# Shaping a nanobody against a HigA antitoxin

The target is a HigA family addiction module antidote protein from Corynebacterium, or possibly one domain of it.

Target sequence: MLNSLTTTDFIDPVHPGEVLRLEFLDGFELSGQALAEAIHVPAEVVDDLVKERRGLDADLAIRLARFFSTTEAFWMNLQSNYDLRVGRKVLGDSINDIAPLESA

Its site includes helical residues from E18 to F28, a second patch around S69 to F74, and loop residues near the N-terminus. Our binder is a nanobody, numbered sequentially along its chain.

Starting nanobody: EVQLVESGGGLVQPGGSLRLSCTASGMSHVPGPMGWYRQAPGNQRELAATILVSILISYADSVKGRFTISRDKNTVYLQMNSLKPEDTAVYYCHLEPLNPRLPEPYYWGQGTQVTVSS

Co-folded model of the target and the binder:
């Protein structure tokens, strides 16, 4: 179920904060301040995440999963997918210098 | 209980357009991807398009550039342009909740027939 979301063909790298803002905060009509209070973090932690100034770590993934009744993996997979998409863009064609084991 | 109500199917000539819509009702906001699967006669049901919010979008290769999925809260739309006979199928709306405690892992509409024929 949730694995299909994290393995879908998303074209652009999407920061977990954008998903939090659009699917959860806007969807439930919930402010970032109210979320921060509900999950017991400083308001700036949620603000930084929503503005894409920080990543989503395990601590936040656990808190968000509890509050929104998702899996913890949903949140961690969003961050992993983002990191891989950004990382591939940074590496570019240089990754082709690594031959797969069967080719090496 | 979540119910998915589809509309917009029909008969259209090749090159024509149709717009499907699907509304999730019966509950408040249910976070999760929504989208469209299609099933042609004698084939397996296959993904056409999915969307989470307005930005996490995926299309089957066979429809890229011709179909556009969009979402407004609990209603999802599929704009189908440049329709071809091979697009003929029953189109099913679906919702995959992110909350695993809900009783159903997937919710499906009843399906709407799209027929592309000259």
């Amino acid at each position: 179920m949730l694995n299909s979301l994290t393995t879908t063909d998303f074209i652009d790298p999407v920061h977990p904060g954008e998903v939090l803002r659009l699917e959860f905060l806007d969807g439930f009509e919930l402010s970032g301040q109210a979320l921060a209070e509900a999950i017991h973090v400083p308001a700036e932690v949620v603000d930084d995440l929503v503005k894409e100034r920080r990543g989503l770590d395990a601590d936040l993934a656990i808190r968000l999963a509890r509050f929104f009744s998702t899996t913890e993996a949903f949140w961690m997979n969003l961050q992993s997918n983002y990191d891989l998409r950004v990382g591939r863009k940074v590496l570019g064609d240089s990754i082709n210098d690594i031959a797969p084991l069967e080719s090496a | 209980e979540v119910q998915l109500v589809e509309s917009g199917g029909g008969l259209v000539q090749p090159g024509g357009s149709l717009r499907l819509s699907c509304t999730a009702s019966g509950m408040s906001h249910v976070p999760g991807p929504m989208g469209w699967y299609r099933q042609a006669p004698g084939n397996q049901r296959e993904l056409a398009a999915t969307i989470l919010v307005s930005i996490l979008i995926s299309y089957a290769d066979s429809v890229k550039g011709r179909f556009t999925i969009s979402r407004d809260k609990n209603t999802v739309y599929l704009q189908m342009n440049s329709l071809k006979p091979e697009d003929t199928a029953v189109y099913y709306c679906h919702l995959e909740p992110l909350n695993p405690r809900l009783p159903e892992p997937y919710y499906w509409g009843q399906g709407t027939q799209v027929t592309v024929s000259s």

Every structure and binding effect here is a model prediction, and experiments might disagree. Each variant is compared with the working design, the best so far, which changes only when a variant beats it. Residues belong to the binder unless assigned to the target.

## The CDR1 and CDR2 contacts

We begin with V30H and L56V. In CDR1, V30 grazes target E23; in CDR2, L56 rests on target F10 and V14. Does this pair cost us any predicted binding?

Result: Yes, a great deal, and the model cannot place the binder with confidence. Valine may be too short for that hydrophobic patch, though the histidine could also be responsible.

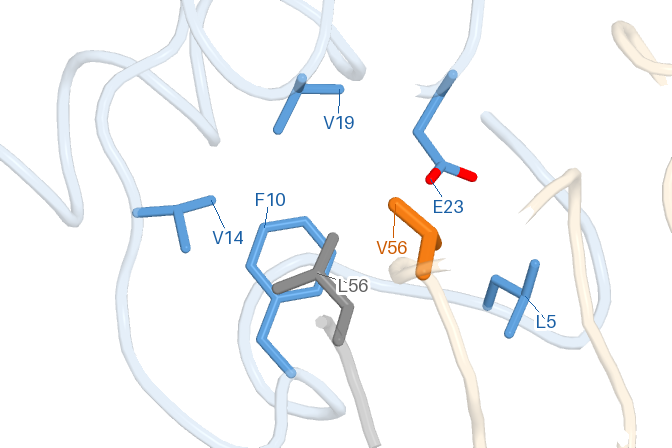
L56V beside target F10, V14 and V19, with the old side chain gray, the new one orange and target residues blue. Only one of the repeated predictions is pictured each time, with dashes for its possible hydrogen bonds; the description keeps to bonds found in a majority of the models.

Now take H29Y and I57P. H29 hydrogen-bonds to the backbone of target E23 and lies against target G27 and F28, while I57 brushes target D9, F10 and I11. Does predicted affinity rise or fall?

Result: It falls sharply, with no reliable pose. Proline restricts the backbone and might distort CDR2, but this variant cannot separate the two replacements.

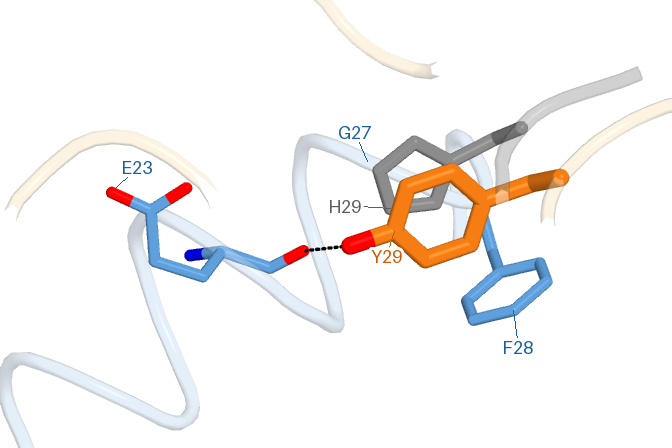
H29Y beside target E23, G27 and F28.

Consider L52V, I55V, P100V and P105D. L52 contacts target L5 and E23, and I55 target V14 and E18. In CDR3, P100 sits on target T70 and T71, and P105 has no steady partner. Would modelled binding get stronger?

Result: No, it would weaken greatly, and the placement becomes uncertain. Shortening two contact residues while removing two prolines could loosen both packing and loop shape.

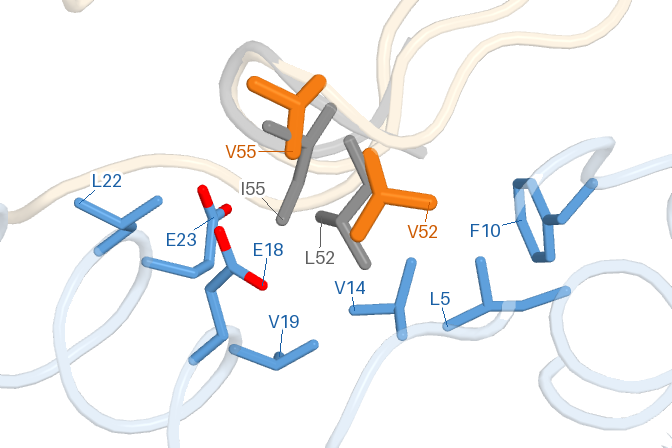
I55V and L52V, laid onto the earlier pose, near target L5, V14, E18 and E23.

H29L and I57Y change the histidine bonded to target E23 and the isoleucine skimming target D9 to I11. Is there a price in predicted binding?

Result: Yes, a heavy one, and no dependable pose emerges. Leucine has neither a ring nor a polar group, which may matter at 29, but the bulkier residue at 57 is also a suspect.

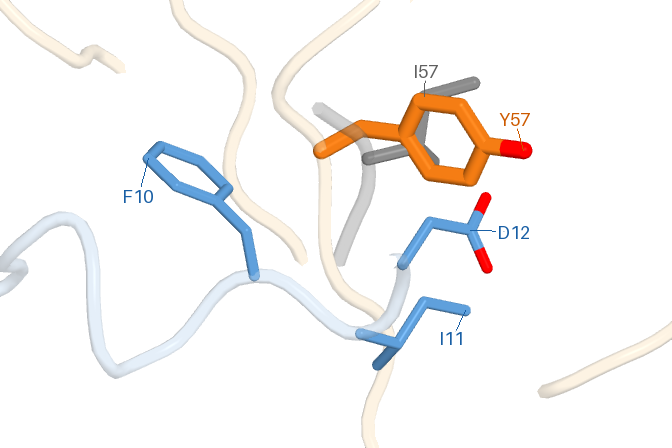
I57Y near target F10, I11 and D12.

Take V53I and S58N, both in CDR2. V53 lies against target L22 and E23, and S58 just reaches target D9. Do we expect to lose or gain affinity?

Result: The prediction is a large loss, without a trustworthy pose. The contacts do not explain why such modest changes fare so badly.

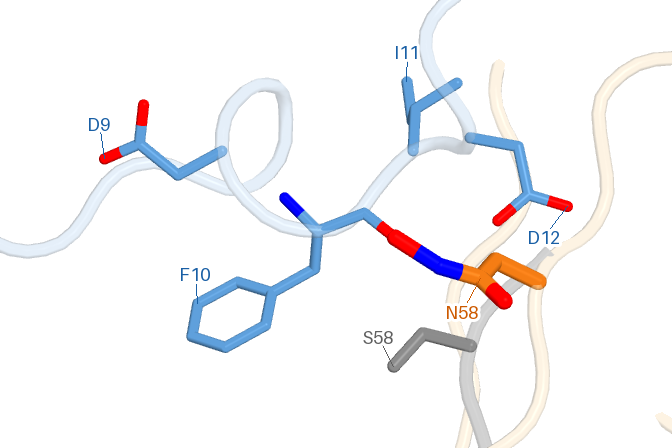
S58N near target D9, F10, I11 and D12.

L56I alters the leucine on target F10 and V14, and Y106I alters a CDR3 tyrosine that grazes target M1. With both, would predicted binding strengthen?

Result: No, it would be much weaker, and the model finds no convincing placement. Isoleucine branches closer to the backbone than leucine and may fit differently, although Y106I could contribute.

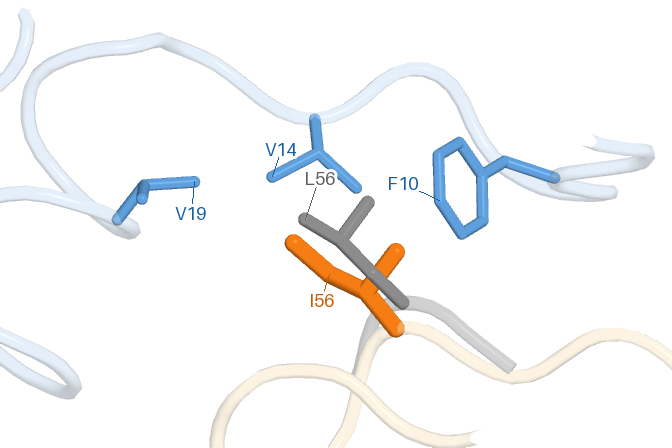
L56I, laid onto the earlier pose, beside target F10, V14 and V19.

## CDR3 and the spread of contacts across the site

Now pair H29Y with P100I. H29 meets target E23, G27 and F28, and P100 covers target T70 and T71. Do we give up any computed binding?

Result: No, predicted binding improves, and this becomes the working design. Y29 keeps the histidine's contacts and adds packing and another hydrogen bond with target E23. I100 stays on both threonines and makes a backbone-to-backbone hydrogen bond with target S69, plausibly because it has the amide hydrogen that proline lacks. Either replacement may drive the gain, and the earlier H29Y failure now points toward I57P.

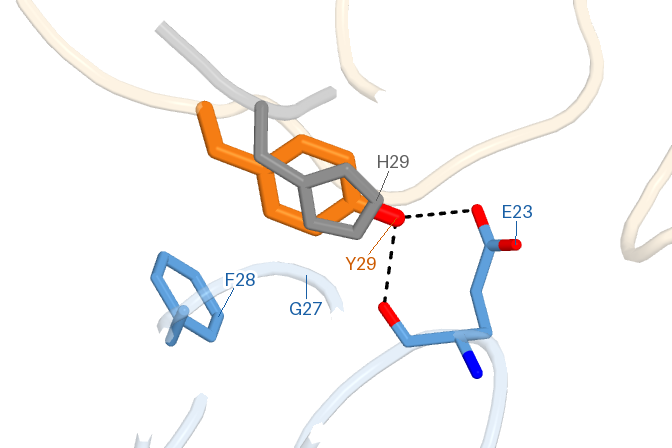
H29Y with target E23, G27 and F28.

Consider G32H with L56I. The backbone of G32, in CDR1, hydrogen-bonds to target E23, and L56 still rests on target F10 and V14. Is modelled affinity lost or gained?

Result: Much is lost, and the pose is unreliable. A side chain at 32 may crowd the approach to target E23, but L56I has already appeared in one losing variant.

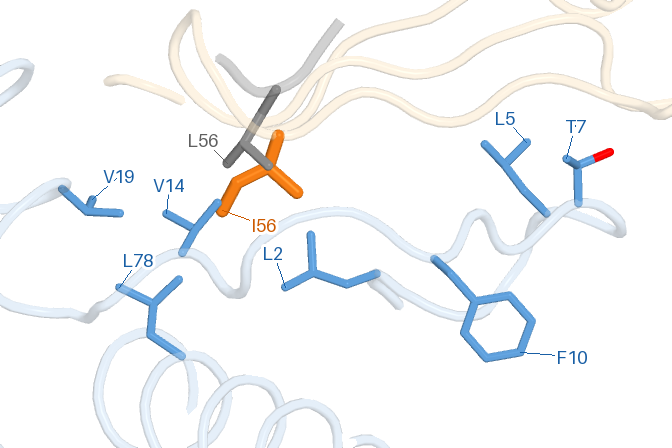
L56I near target T7, F10, V14 and V19.

I57Y and N99L change two peripheral residues: I57 skims target D9 and F10, and N99, in CDR3, skims target F68 and S69. Would the binder be expected to hold more tightly?

Result: No, predicted binding weakens. Both new residues remain marginal, with Y57 also brushing target L5. Some contacts appear elsewhere, but I100 loses target T71, so the larger hydrophobic surface may disturb CDR3 without becoming usefully buried.

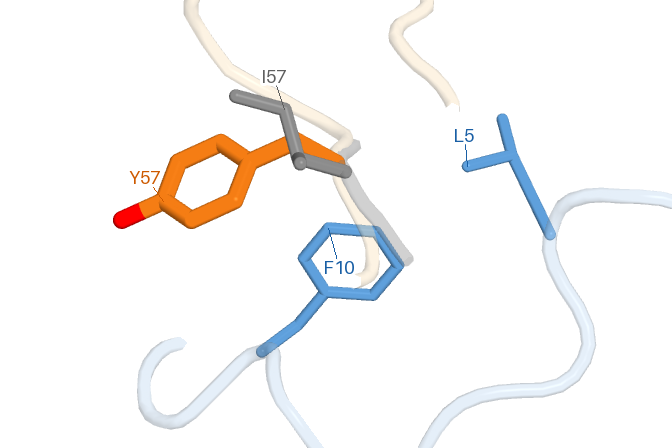
I57Y near target L5 and F10.

Take S28K, P33I, I55T and S58N. In CDR1, S28 has no steady partner and P33 contacts target L2 and L5. I55 lies on target V14 and E18, and S58 brushes target S4, L5 and D9. Does predicted binding suffer?

Result: No, it improves, and all four enter the working design. K28 grazes target E29, I33 keeps target L5, T55 eases away from its partners, and N58 skims target T8 to F10. These contacts are light, so the benefit may be indirect: P31 regains target E23, and L52 now reaches target F74.

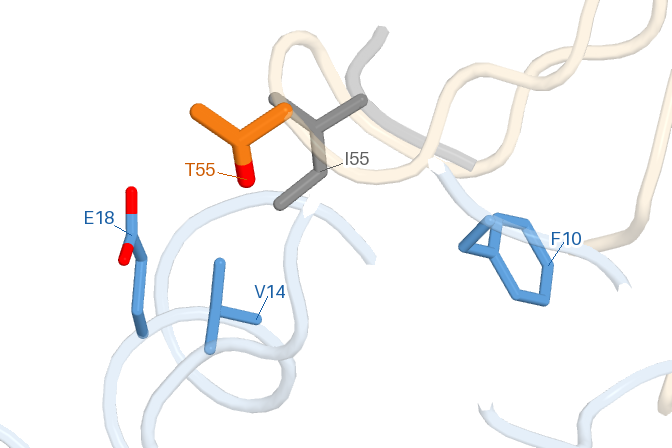
I55T near target F10, V14 and E18.

I33P, T55I, N58S and I100P restore four starting residues. I33 contacts target L5, while T55 grazes target V14 and E18, and N58 target T8 to F10. I100 meets target M1, T70 and T71 and bonds to target S69. Which way does computed affinity move?

Result: It drops steeply. P33 keeps target L5, I55 recovers its packing and S58 hydrogen-bonds to target D9, but P100 holds only target T70. Losing the backbone bond to target S69 is a plausible cause, though no replacement is isolated.

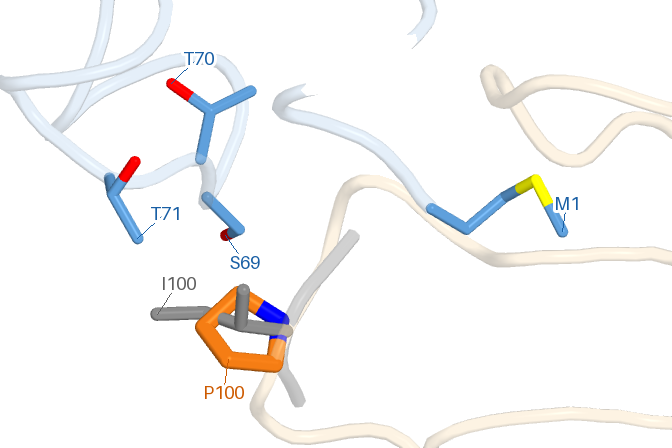
I100P with target M1, S69, T70 and T71.

## Around the target's E18 to F28 stretch

Consider Y29N, S54F, T55M and N58Y. Y29 bonds to target E23 and covers target G27 and F28. In CDR2, S54 brushes target L22, T55 target V14 and E18, and N58 target T8 to F10. Would predicted binding get stronger?

Result: No, far weaker, and the binder shifts. M55 settles on target E18 and L22, Y58 contacts target F10, and F54 stays marginal. However, N29 only grazes target F28, G32 loses its bond to target E23, and L52 and L98 each lose a target phenylalanine. Extra CDR2 bulk apparently cannot make up for these central contacts.

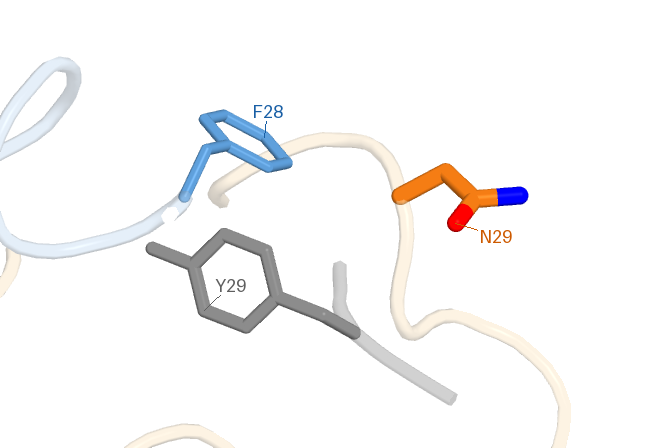
Y29N beside target F28, with the old binder laid onto the new pose.

Now take I33L and V53I. I33 rests on target L5, while V53 contacts target L22 and E23, with a backbone hydrogen bond to the latter. Do these cost us modelled binding?

Result: No, predicted binding gains, and both join the working design. L33 only brushes target L5. I53 loses the backbone bond but spreads across target E18, V19, L22 and E23, and T55 now hydrogen-bonds to target E18. The extra carbon probably fills space along the helix. V53I and S58N, which failed together earlier, are now both present, so their surroundings seem to matter.

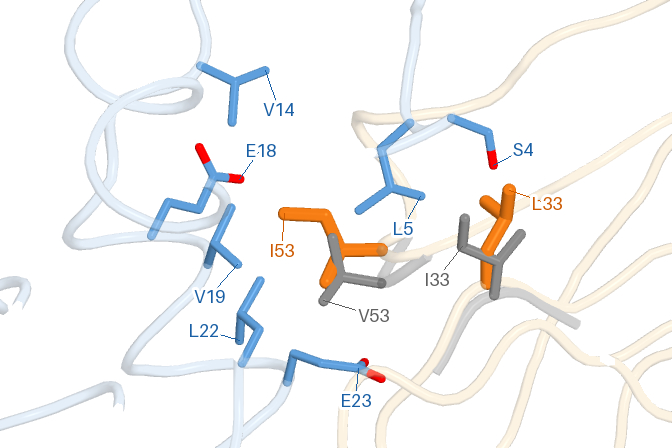
V53I and I33L with target L5, E18, V19, L22 and E23.

Consider Y29F, G32R, L52F and R101K. Y29 and G32 both hydrogen-bond to target E23, and L52 contacts target E23 and F74. In CDR3, R101 lies on target S69, near the like-charged target R66. Does predicted affinity go up or down?

Result: It goes far down, with no credible pose. Removing the tyrosine hydroxyl while adding bulk at 32 and 52 could disrupt the fit around target E23.

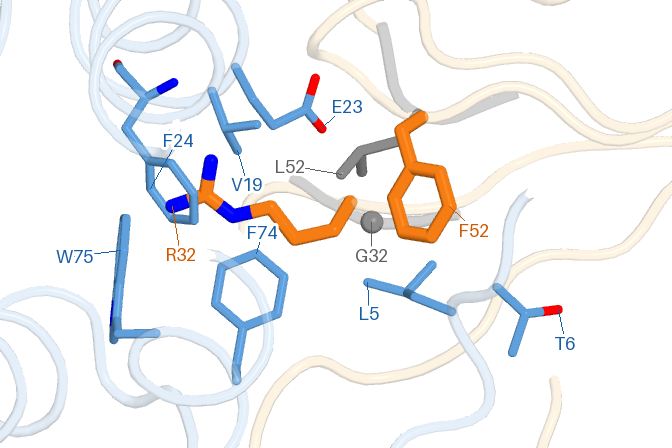
L52F and G32R, laid onto the earlier pose, near target E23, F24 and F74.

G32S and N99K change the glycine bonded to target E23 and the asparagine skimming target F68 and S69. Would we expect tighter binding?

Result: No, the model predicts much weaker binding and cannot settle on a pose. Even serine may be too large at 32, or the backbone may need glycine's flexibility, though K99 could share the blame.

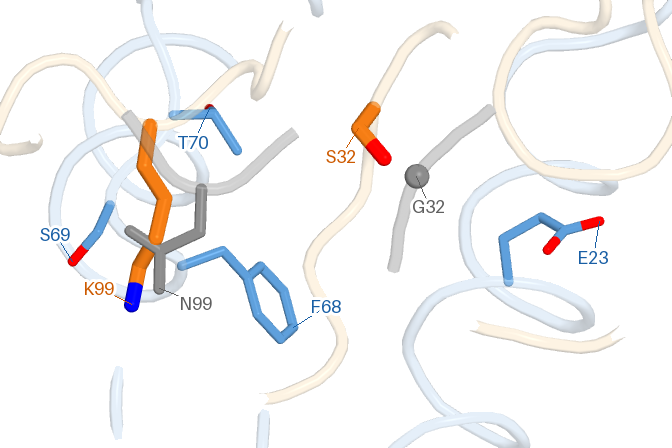
N99K and G32S near target E23, F68, S69 and T70.

## The target's N-terminal loop and aromatic patch

Take L56S and I57T. L56 now rests on target T7 and V14, while I57 has no steady partner. Is any predicted binding sacrificed?

Result: Yes, binding is lost. Neither new residue keeps a steady contact, and the binder shifts, costing Y29 a hydrogen bond to target E23 and L52 its packing on target E23 and F74. The leucine may brace the whole pose.

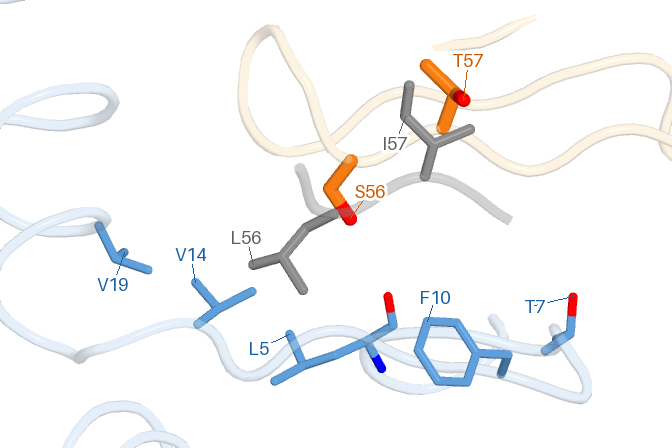
L56S and I57T near target T7, F10 and V14.

L56A and Y106H change that same leucine on target T7 and V14, and a tyrosine now without steady contact. Does modelled affinity rise or fall?

Result: It falls. A56 merely grazes target F10, and H106 finds no steady partner. The pose moves again, parting L52 from target F74, and I53 and T55 from target E18. This supports the idea that 56 needs a sizeable hydrophobic side chain.

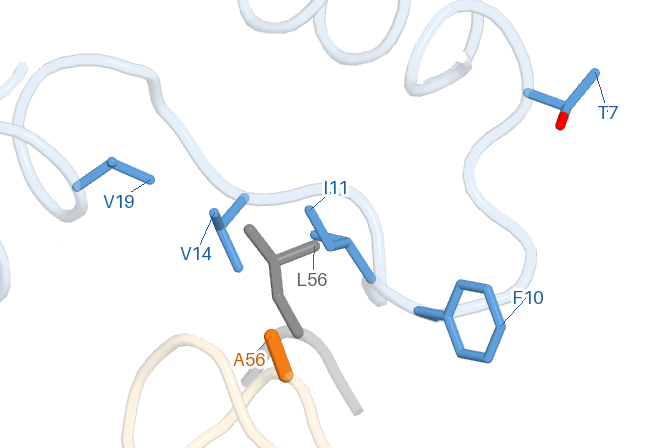
L56A near target T7, F10 and V14.

Consider N58R and R101L. N58 brushes target T6, and R101 contacts target S69 close to target R66. Would computed binding strengthen?

Result: No, it would weaken greatly, leaving the pose in doubt. Removing a like-charge pairing might seem helpful, and the contacts do not explain the loss.

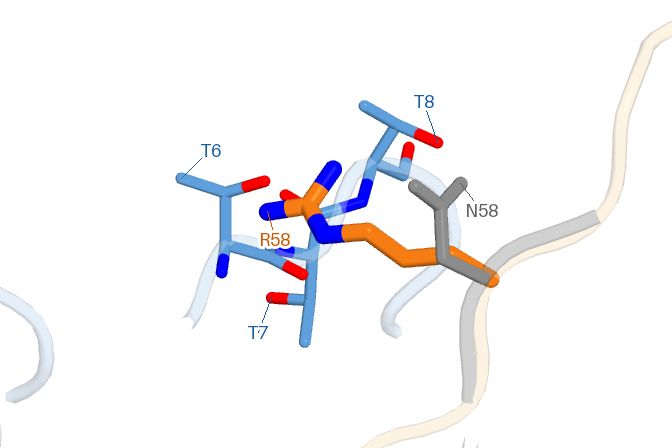
N58R, laid onto the earlier pose, near target T6, T7 and T8.

Take L33F and L98F. L33 grazes target L5, and L98, in CDR3, sits against target F24 and F74. Do the two rings cost us predicted binding?

Result: Yes, a great deal. F33 has no steady contact. F98 keeps both phenylalanines and adds target E23, but the binder shifts and L52 loses target F74. The larger ring may crowd a patch that two leucines shared.

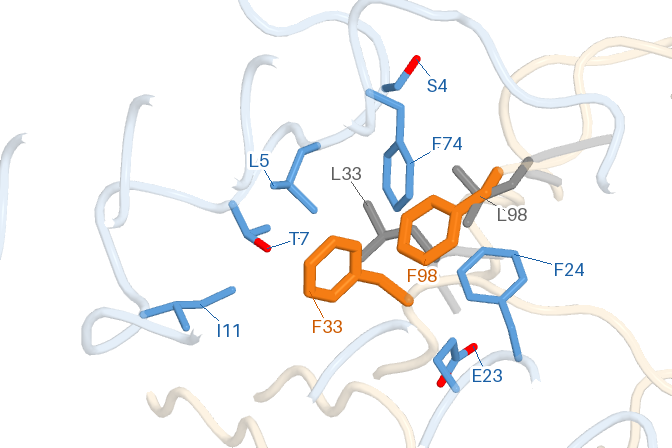
L98F and L33F near target L5, E23, F24 and F74.

## What this target wants

The best design carries S28K, H29Y, P33L, V53I, I55T, S58N and P100I. It has a confidently modelled interface and is predicted to bind far better than the start.

Final nanobody: EVQLVESGGGLVQPGGSLRLSCTASGMKYVPGLMGWYRQAPGNQRELAATILISTLINYADSVKGRFTISRDKNTVYLQMNSLKPEDTAVYYCHLEPLNIRLPEPYYWGQGTQVTVSS

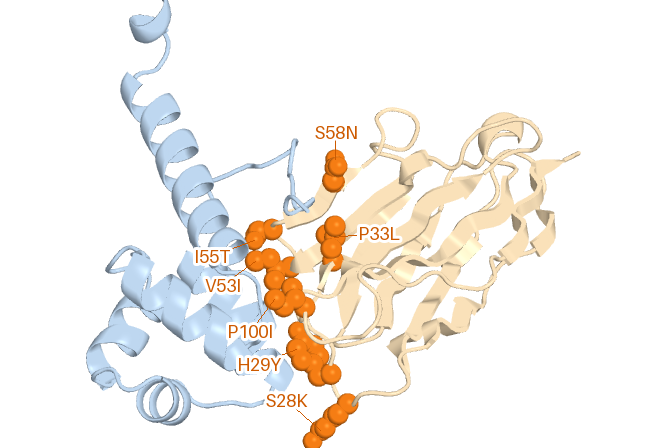
The final complex, with the target pale blue, the binder pale orange and side chains that differ from the start as orange spheres.

The predictions favor a binder built around target E23, with hydrogen bonds from Y29 and the G32 backbone and a salt bridge from framework R71. Y29 and P31 cover target F28, while framework K73 pairs with target E29 and bonds to the backbone of target D26 and G27.

Around this polar centre, they favor medium-sized aliphatic side chains: L52 and L98 on target F74, with L98 also on target F24, I53 along the helix, and L56 on target T7 and V14. T55 offers a small polar partner for target E18, and I100 covers target T70 and T71 while leaving its backbone free to bond with target S69.

The predictions discourage any side chain at 32, smaller or differently branched residues at 56, loss of the polar ring at 29, aromatic bulk at 52 or 98, and proline at 57 or 100. Because every variant combines replacements, these preferences remain inferences from the pattern as a whole.